The target is an ArsR family transcriptional regulator from Aeropyrum, possibly a single domain of the protein. Its binding site is a mostly helical surface that mixes charged side chains, many of them acidic, with a few hydrophobic ones. The binder is a 114-residue nanobody.

Target sequence: MGSTPDSIAGKEEGIVEEEGVMYVRGYRHIAKVAHALANETRTRIIELLADGPKTLDELSEVLGQSKANISSQIRKLEEIGIVVPRYQPGDRGIRKTVELRARRIVLMLE

Starting nanobody: QVQLVETGGGLVQPGGSLRLSCTASGFTISGRPATWYRQAPGKQRELVAVIWGDGNSTNYTDSVRGRFTISRDNTKNMVYLQMNSLKPEDTAVYYCNVYNVSSWGQGTQVTVSS

Predicted structure:
Amino acid sequence: MGSTPDSIAGKEEGIVEEEGVMYVRGYRHIAKVAHALANETRTRIIELLADGPKTLDELSEVLGQSKANISSQIRKLEEIGIVVPRYQPGDRGIRKTVELRARRIVLMLE
Amino acid sequence: QVQLVETGGGLVQPGGSLRLSCTASGFTISGRPATWYRQAPGKQRELVAVIWGDGNSTNYTDSVRGRFTISRDNTKNMVYLQMNSLKPEDTAVYYCNVYNVSSWGQGTQVTVSS
């Protein structure tokens, strides 16, 4: 079982996603990722996305938060690369959804 | 084998009620969020209701709030959706899912028509 991508195996600092696993090395990057996850609304968004993409409307309604707040929370998750927006045809034009890019986060403390 | 099986669908008149069941096998649902989704013909699968893994916290999309109730029985490894005051727009195949489960069941058809 391969546990670490080659770029992280070389001990370079950064955030690297490979096959749904986000590898994080370096204290600034670890802190950035930890801060993005240290919020109940954002962790519940991640839980909801685990089985597929959701629209901002779905997330807003189920979390009881405004679309503006949900959009702001999504942006913070996007900044660390754990979610990605997707655009596709929908009933009322272009349908924007959000989906998980990574399902595991590995913090490399070494 | 991880499996989710939805049952309880059927044909009902507007204003009617149905209770859907989701049986999970091959894993335990305790501690995991569970969700109900629905998919009407030609549409994307959409979220309907969630019950969070921290106990009894629940929420719903606006279209079903006050009419549908999600619940679970961890000892039976089951998730439920009580649907009251059903409307034609509720017609869809209903699916359950549980956090960190990658497979889907076949769903159960709910048809609301006069």

Numbering is sequential along each chain and follows no antibody scheme. The site includes the target's helical residues E40, R44, E47, L48, A50, E58, E61, V62 and L63, along with loop residues D51, K54 and D91. All structures and binding effects here are computed predictions, with no experimental measurement behind them. Each variant is compared with the parent sequence, meaning the best design up to that point.

## Variant 1: P33->I

P33->I, in CDR1, is predicted to weaken binding greatly. The binder's proline rests against the target's E47, whereas the isoleucine variant cannot be placed reliably on the target. A larger, branched hydrocarbon may be a poor neighbor for this carboxylate.

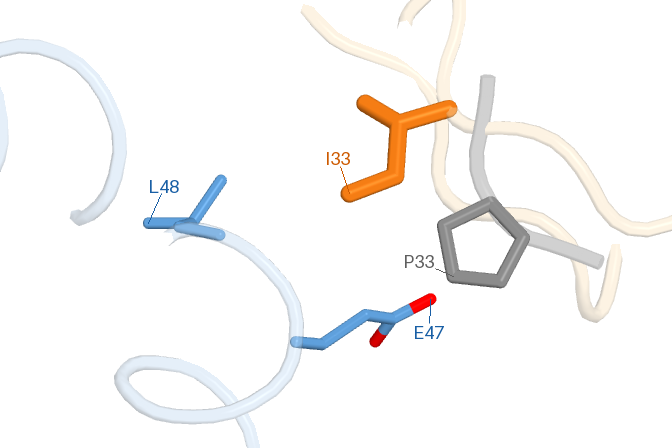
P33->I near target E47 and L48, with the old side chain gray, the new one orange and target residues blue. Dashes in these pictures mark polar contacts in a single prediction; a bond that most other predictions lack is treated as absent in the text.

## Variant 2: S57->R

Predicted affinity decreases sharply with S57->R in CDR2. The serine only grazes the target's R44, and with arginine the binding mode becomes uncertain. Bringing a long, positive side chain near another arginine plausibly causes repulsion or crowding.

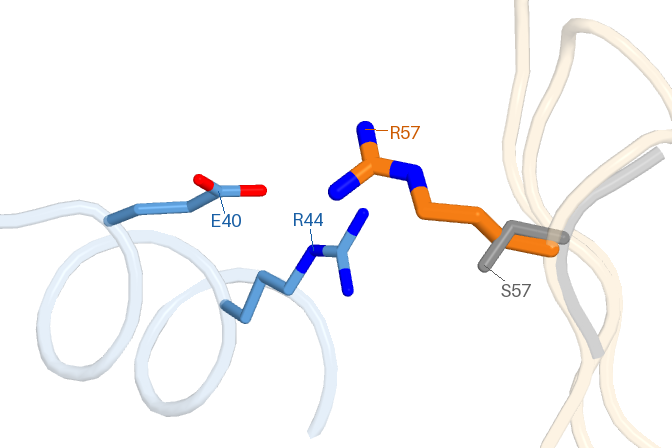
S57->R, overlaid on the parent's pose, near target E40 and R44.

## Variant 3: S30->I

The CDR1 change S30->I is predicted to be deleterious. Neither side chain makes a stable contact with the target, although the binder's W104 loses its packing against target D51. The effect appears indirect, and the local contacts do not explain it.

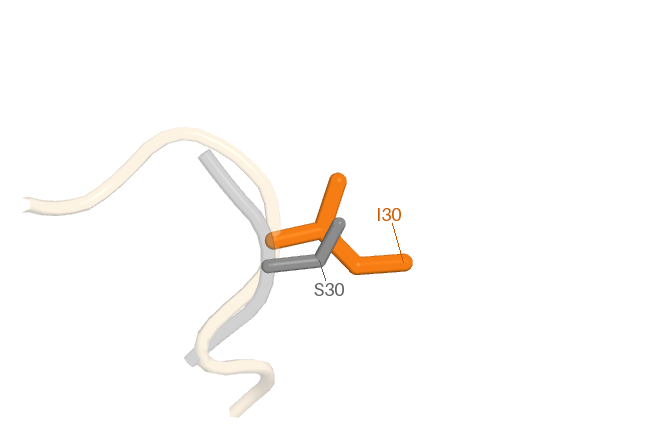
S30->I, with no target residue near enough to be drawn.

## Variant 4: N59->I

For N59->I in CDR2, predicted affinity decreases steeply. The asparagine lies against the target's V62 and hydrogen-bonds to its backbone. The variant has no dependable docked arrangement, perhaps because branched isoleucine fits poorly so close to the target's main chain.

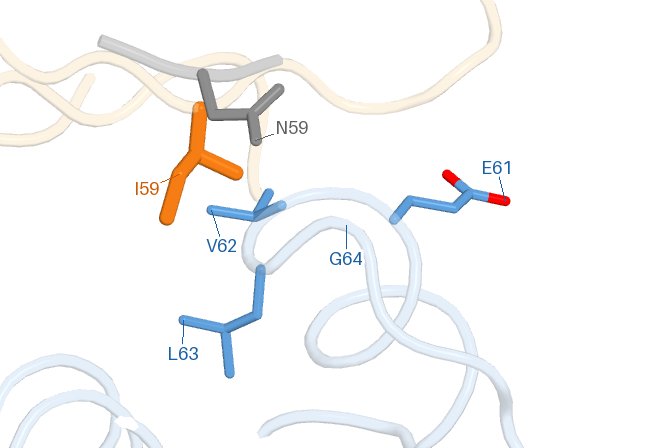
N59->I, overlaid on the parent's pose, beside target E61, V62, L63 and G64.

## Variant 5: N59->L

N59->L is also predicted to weaken binding substantially, and it too leaves the complex uncertain. Leucine branches one carbon farther from the backbone than isoleucine, but this brings no rescue. Evidently a hydrophobic neighbor such as target V62 does not guarantee room for a hydrophobic side chain.

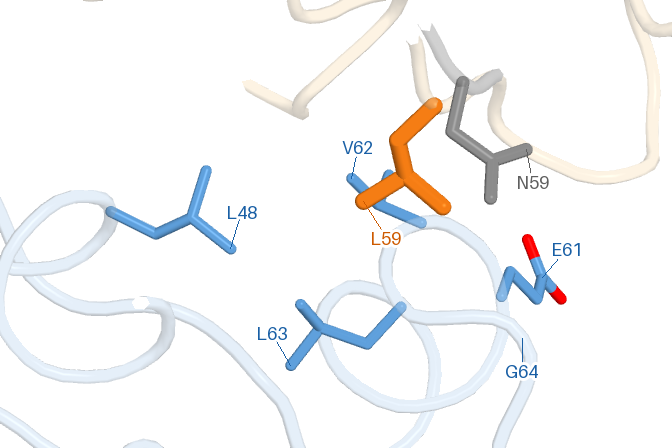
N59->L, overlaid on the parent's pose, with target L48 and E61 through G64.

## Variant 6: Y99->F

In CDR3, Y99->F is predicted to be strongly deleterious. The tyrosine packs against the target's E47 and A50, while the phenylalanine variant has no reliable placement. Only a hydroxyl group is removed, and no hydrogen bond to the target is seen for it, so the contacts leave the size of this effect unexplained.

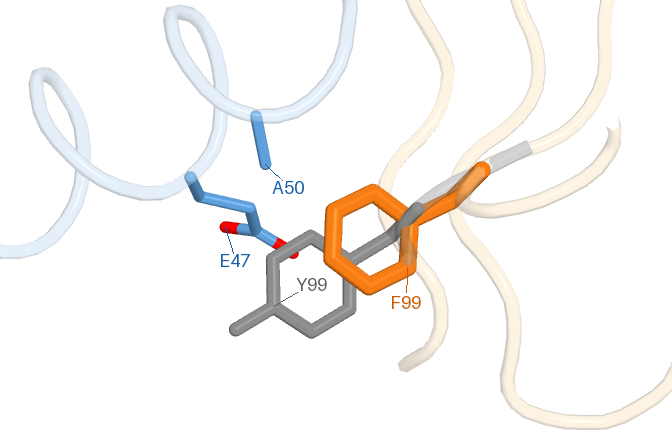
Y99->F beside target E47 and A50.

## Variant 7: N59->D

Predicted affinity decreases markedly with N59->D, and the model settles on no clear pose. Aspartate keeps roughly the shape of asparagine but adds a negative charge. That charge is probably unwelcome near the backbone of target V62 and the acidic E61 next to it.

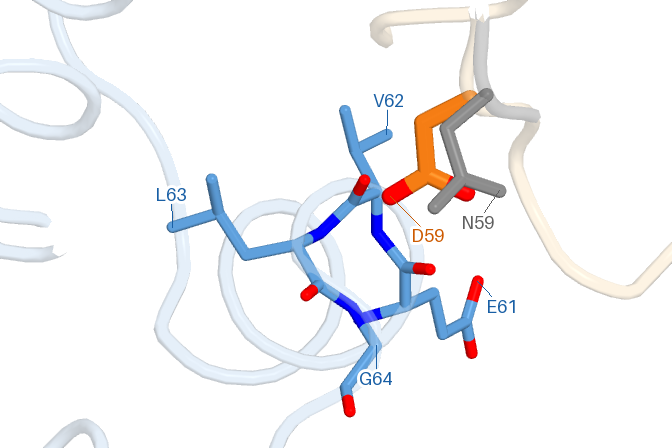
N59->D, overlaid on the parent's pose, beside target E61 through G64.

## Variant 8: Y99->D

Y99->D is predicted to weaken binding severely. The ring that covers target E47 and A50 is gone, and the variant cannot be docked with confidence. Lost packing and a new carboxylate near E47 could both contribute.

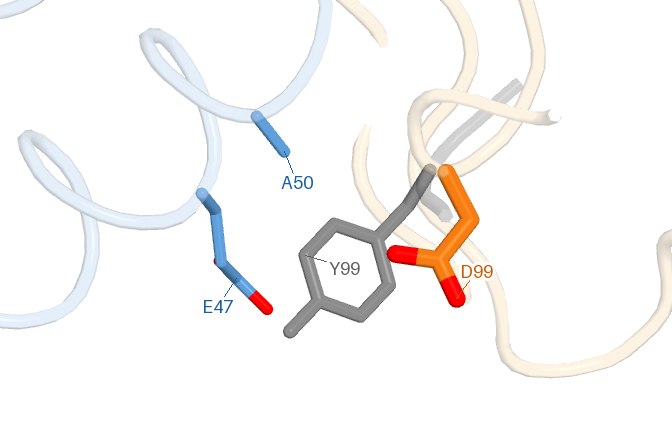
Y99->D, overlaid on the parent's pose, near target E47 and A50.

## Variant 9: N97->D

With N97->D in CDR3, predicted affinity again decreases by a large margin. The binder's asparagine sits against the target's D51, so the change would set two negative charges side by side. Repulsion is a reasonable inference, though the variant's own pose is too uncertain to show it.

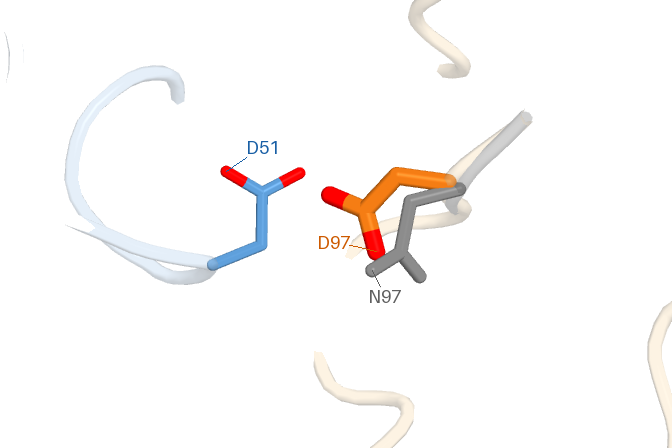
N97->D, overlaid on the parent's pose, next to target D51.

## Variant 10: P33->N

P33->N is predicted to strengthen binding greatly. Where proline only leans on the target's E47, asparagine forms a hydrogen bond with it. A compact, neutral amide is a natural partner for a carboxylate, which likely accounts for the gain.

The improvement comes despite two losses elsewhere: the hydrogen bond from binder T35 to target D51, and the packing of binder V50 against target L48. The N33 variant becomes the parent sequence.

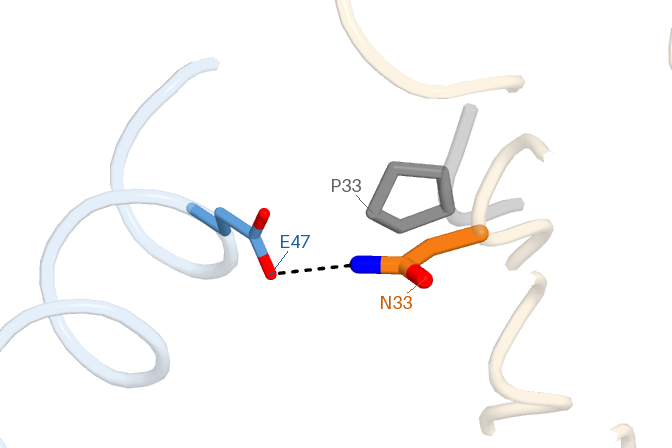
P33->N next to target E47.

## Variant 11: W52->D

Predicted affinity decreases with W52->D in CDR2. The tryptophan lies across the target's R44, L48 and L63. In the variant, the nanobody docks differently and the aspartate just brushes target P89. The broad indole ring probably helps fix the binder's orientation, a job a small acid cannot do.

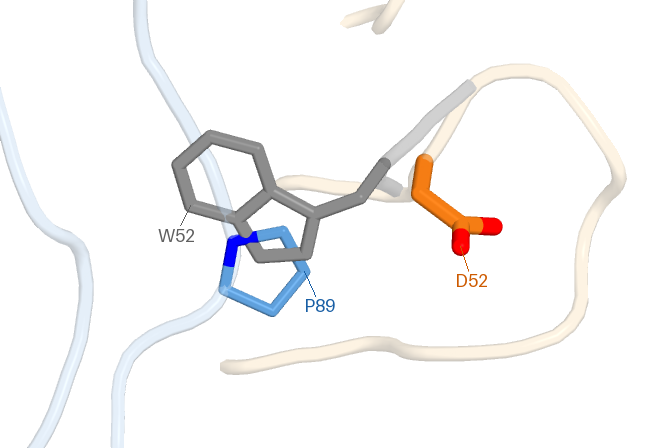
W52->D near target P89, with the parent overlaid on the new pose.

## Variant 12: N33->F

N33->F is predicted to be highly deleterious. Phenylalanine packs against the target's E47 and L48, but gives up the hydrogen bond to E47. The added nonpolar contact apparently cannot replace a well-matched polar one.

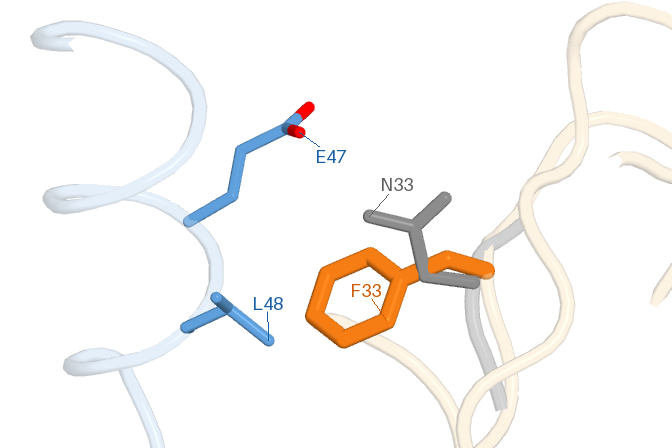
N33->F beside target E47 and L48.

## Variant 13: W52->E

The change W52->E is predicted to weaken binding considerably. The binder again shifts to another pose, with the glutamate resting on target P89 and away from R44, L48 and L63. Although an acid could in principle pair with R44, neither one tried here does, suggesting that this position needs a large packing surface.

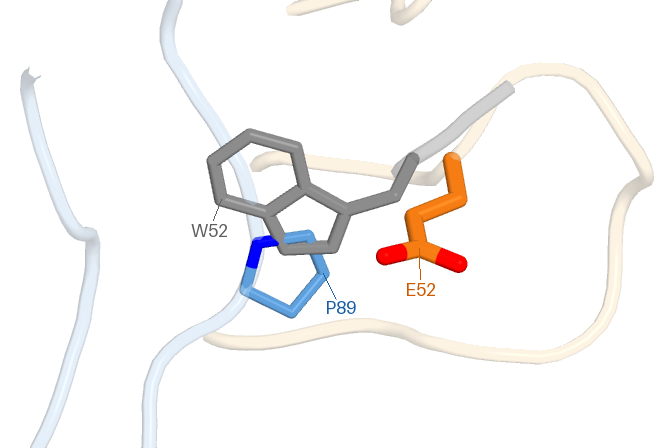
W52->E near target P89, with the parent overlaid on the new pose.

## Variant 14: Y99->G

Y99->G brings a large decrease in predicted affinity. Glycine holds no lasting contact with the target, so the ring's packing against E47 and A50 disappears. The binder's N100 now touches target A50, but this does not make up the loss. Since phenylalanine also fares badly, the position seems to need more than an aromatic ring alone.

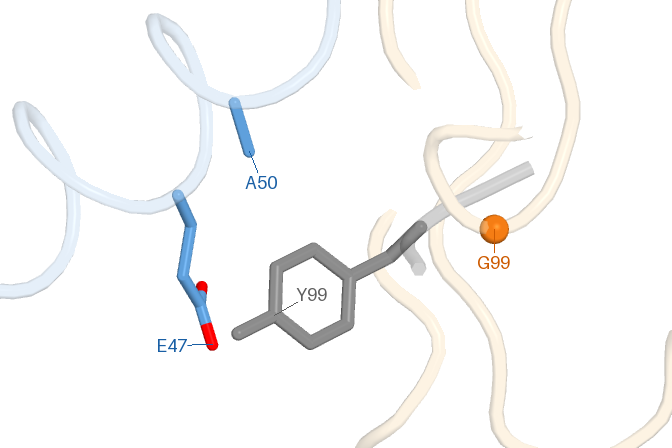
Y99->G near target E47 and A50.

## Variant 15: D54->M

D54->M, in CDR2, is predicted to weaken binding. The binder's aspartate forms a salt bridge with the target's R44, while methionine finds no consistent partner. Losing the charge pair is the likely cause: on this largely acidic surface, R44 offers a spot where a negative charge is useful.

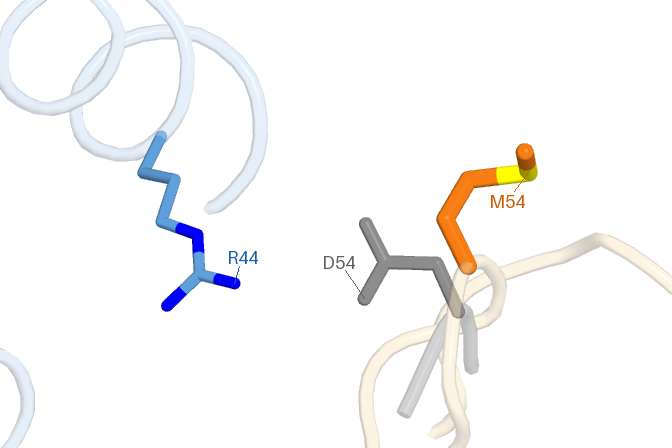
D54->M near target R44.

## Variant 16: N33->H

Predicted affinity decreases strongly with N33->H. Histidine can donate hydrogen bonds, yet here it only packs against the target's E47. A new hydrogen bond between binder Q44 and target R95 does not compensate. Polarity alone seems insufficient at position 33, where asparagine's size and geometry may be what allows the bond to E47.

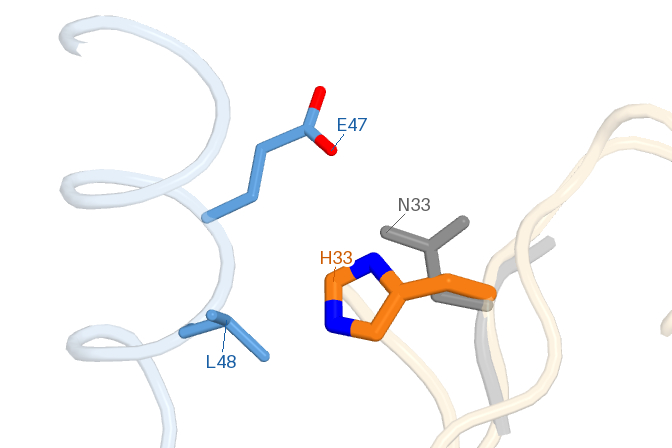
N33->H beside target E47 and L48.

## Variant 17: N59->G

N59->G is predicted to be beneficial. Glycine gives up the hydrogen bond to the backbone of target V62 and keeps only a glancing contact with that residue, so the contacts do not explain the gain. One reading that also fits the isoleucine, leucine and aspartate results is that this spot is cramped: a neutral amide is tolerated, but having no side chain is easier still. The change is kept.

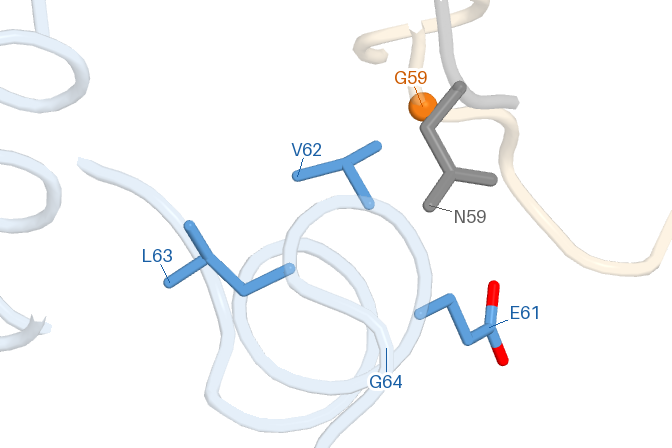
N59->G beside target E61 through G64.

## The resulting design

The best design carries P33->N/N59->G. Its predicted binding is much stronger than that of the starting nanobody, and the modelled interface is of moderate confidence.

Final sequence: QVQLVETGGGLVQPGGSLRLSCTASGFTISGRNATWYRQAPGKQRELVAVIWGDGNSTGYTDSVRGRFTISRDNTKNMVYLQMNSLKPEDTAVYYCNVYNVSSWGQGTQVTVSS

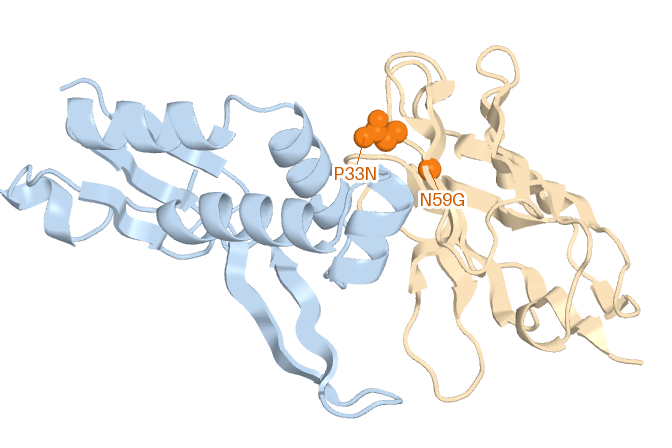
The final complex, with the target pale blue, the binder pale orange and the changed positions shown as orange spheres.

## What this target wants

The predictions favor small, neutral hydrogen-bonding partners for the target's acids. In the final model, binder N33 bonds to target E47, and binder N97 to target D51. They also favor tryptophan at binder position 52 over target R44, L48 and L63, and tyrosine at 99 over target E47 and A50. Aspartate at 54 supplies the salt bridge to R44, even with target E40 nearby, and glycine is the best residue tried at 59.

The framework contributes contacts that no variant tests directly. Binder Y37 and W104 meet target D51, with Y37 also bonding to K54, and binder L47 lies against target K54, E58 and V62. Binder D62 and R65 engage target E61, while binder K43 pairs with target D91.

The predictions argue against acids at binder positions 52, 59, 97 and 99, rings or isoleucine at 33, and branched hydrocarbons at 59. Arginine at 57 and isoleucine at 30 are also disfavored, as is even the conservative replacement of Y99 with phenylalanine.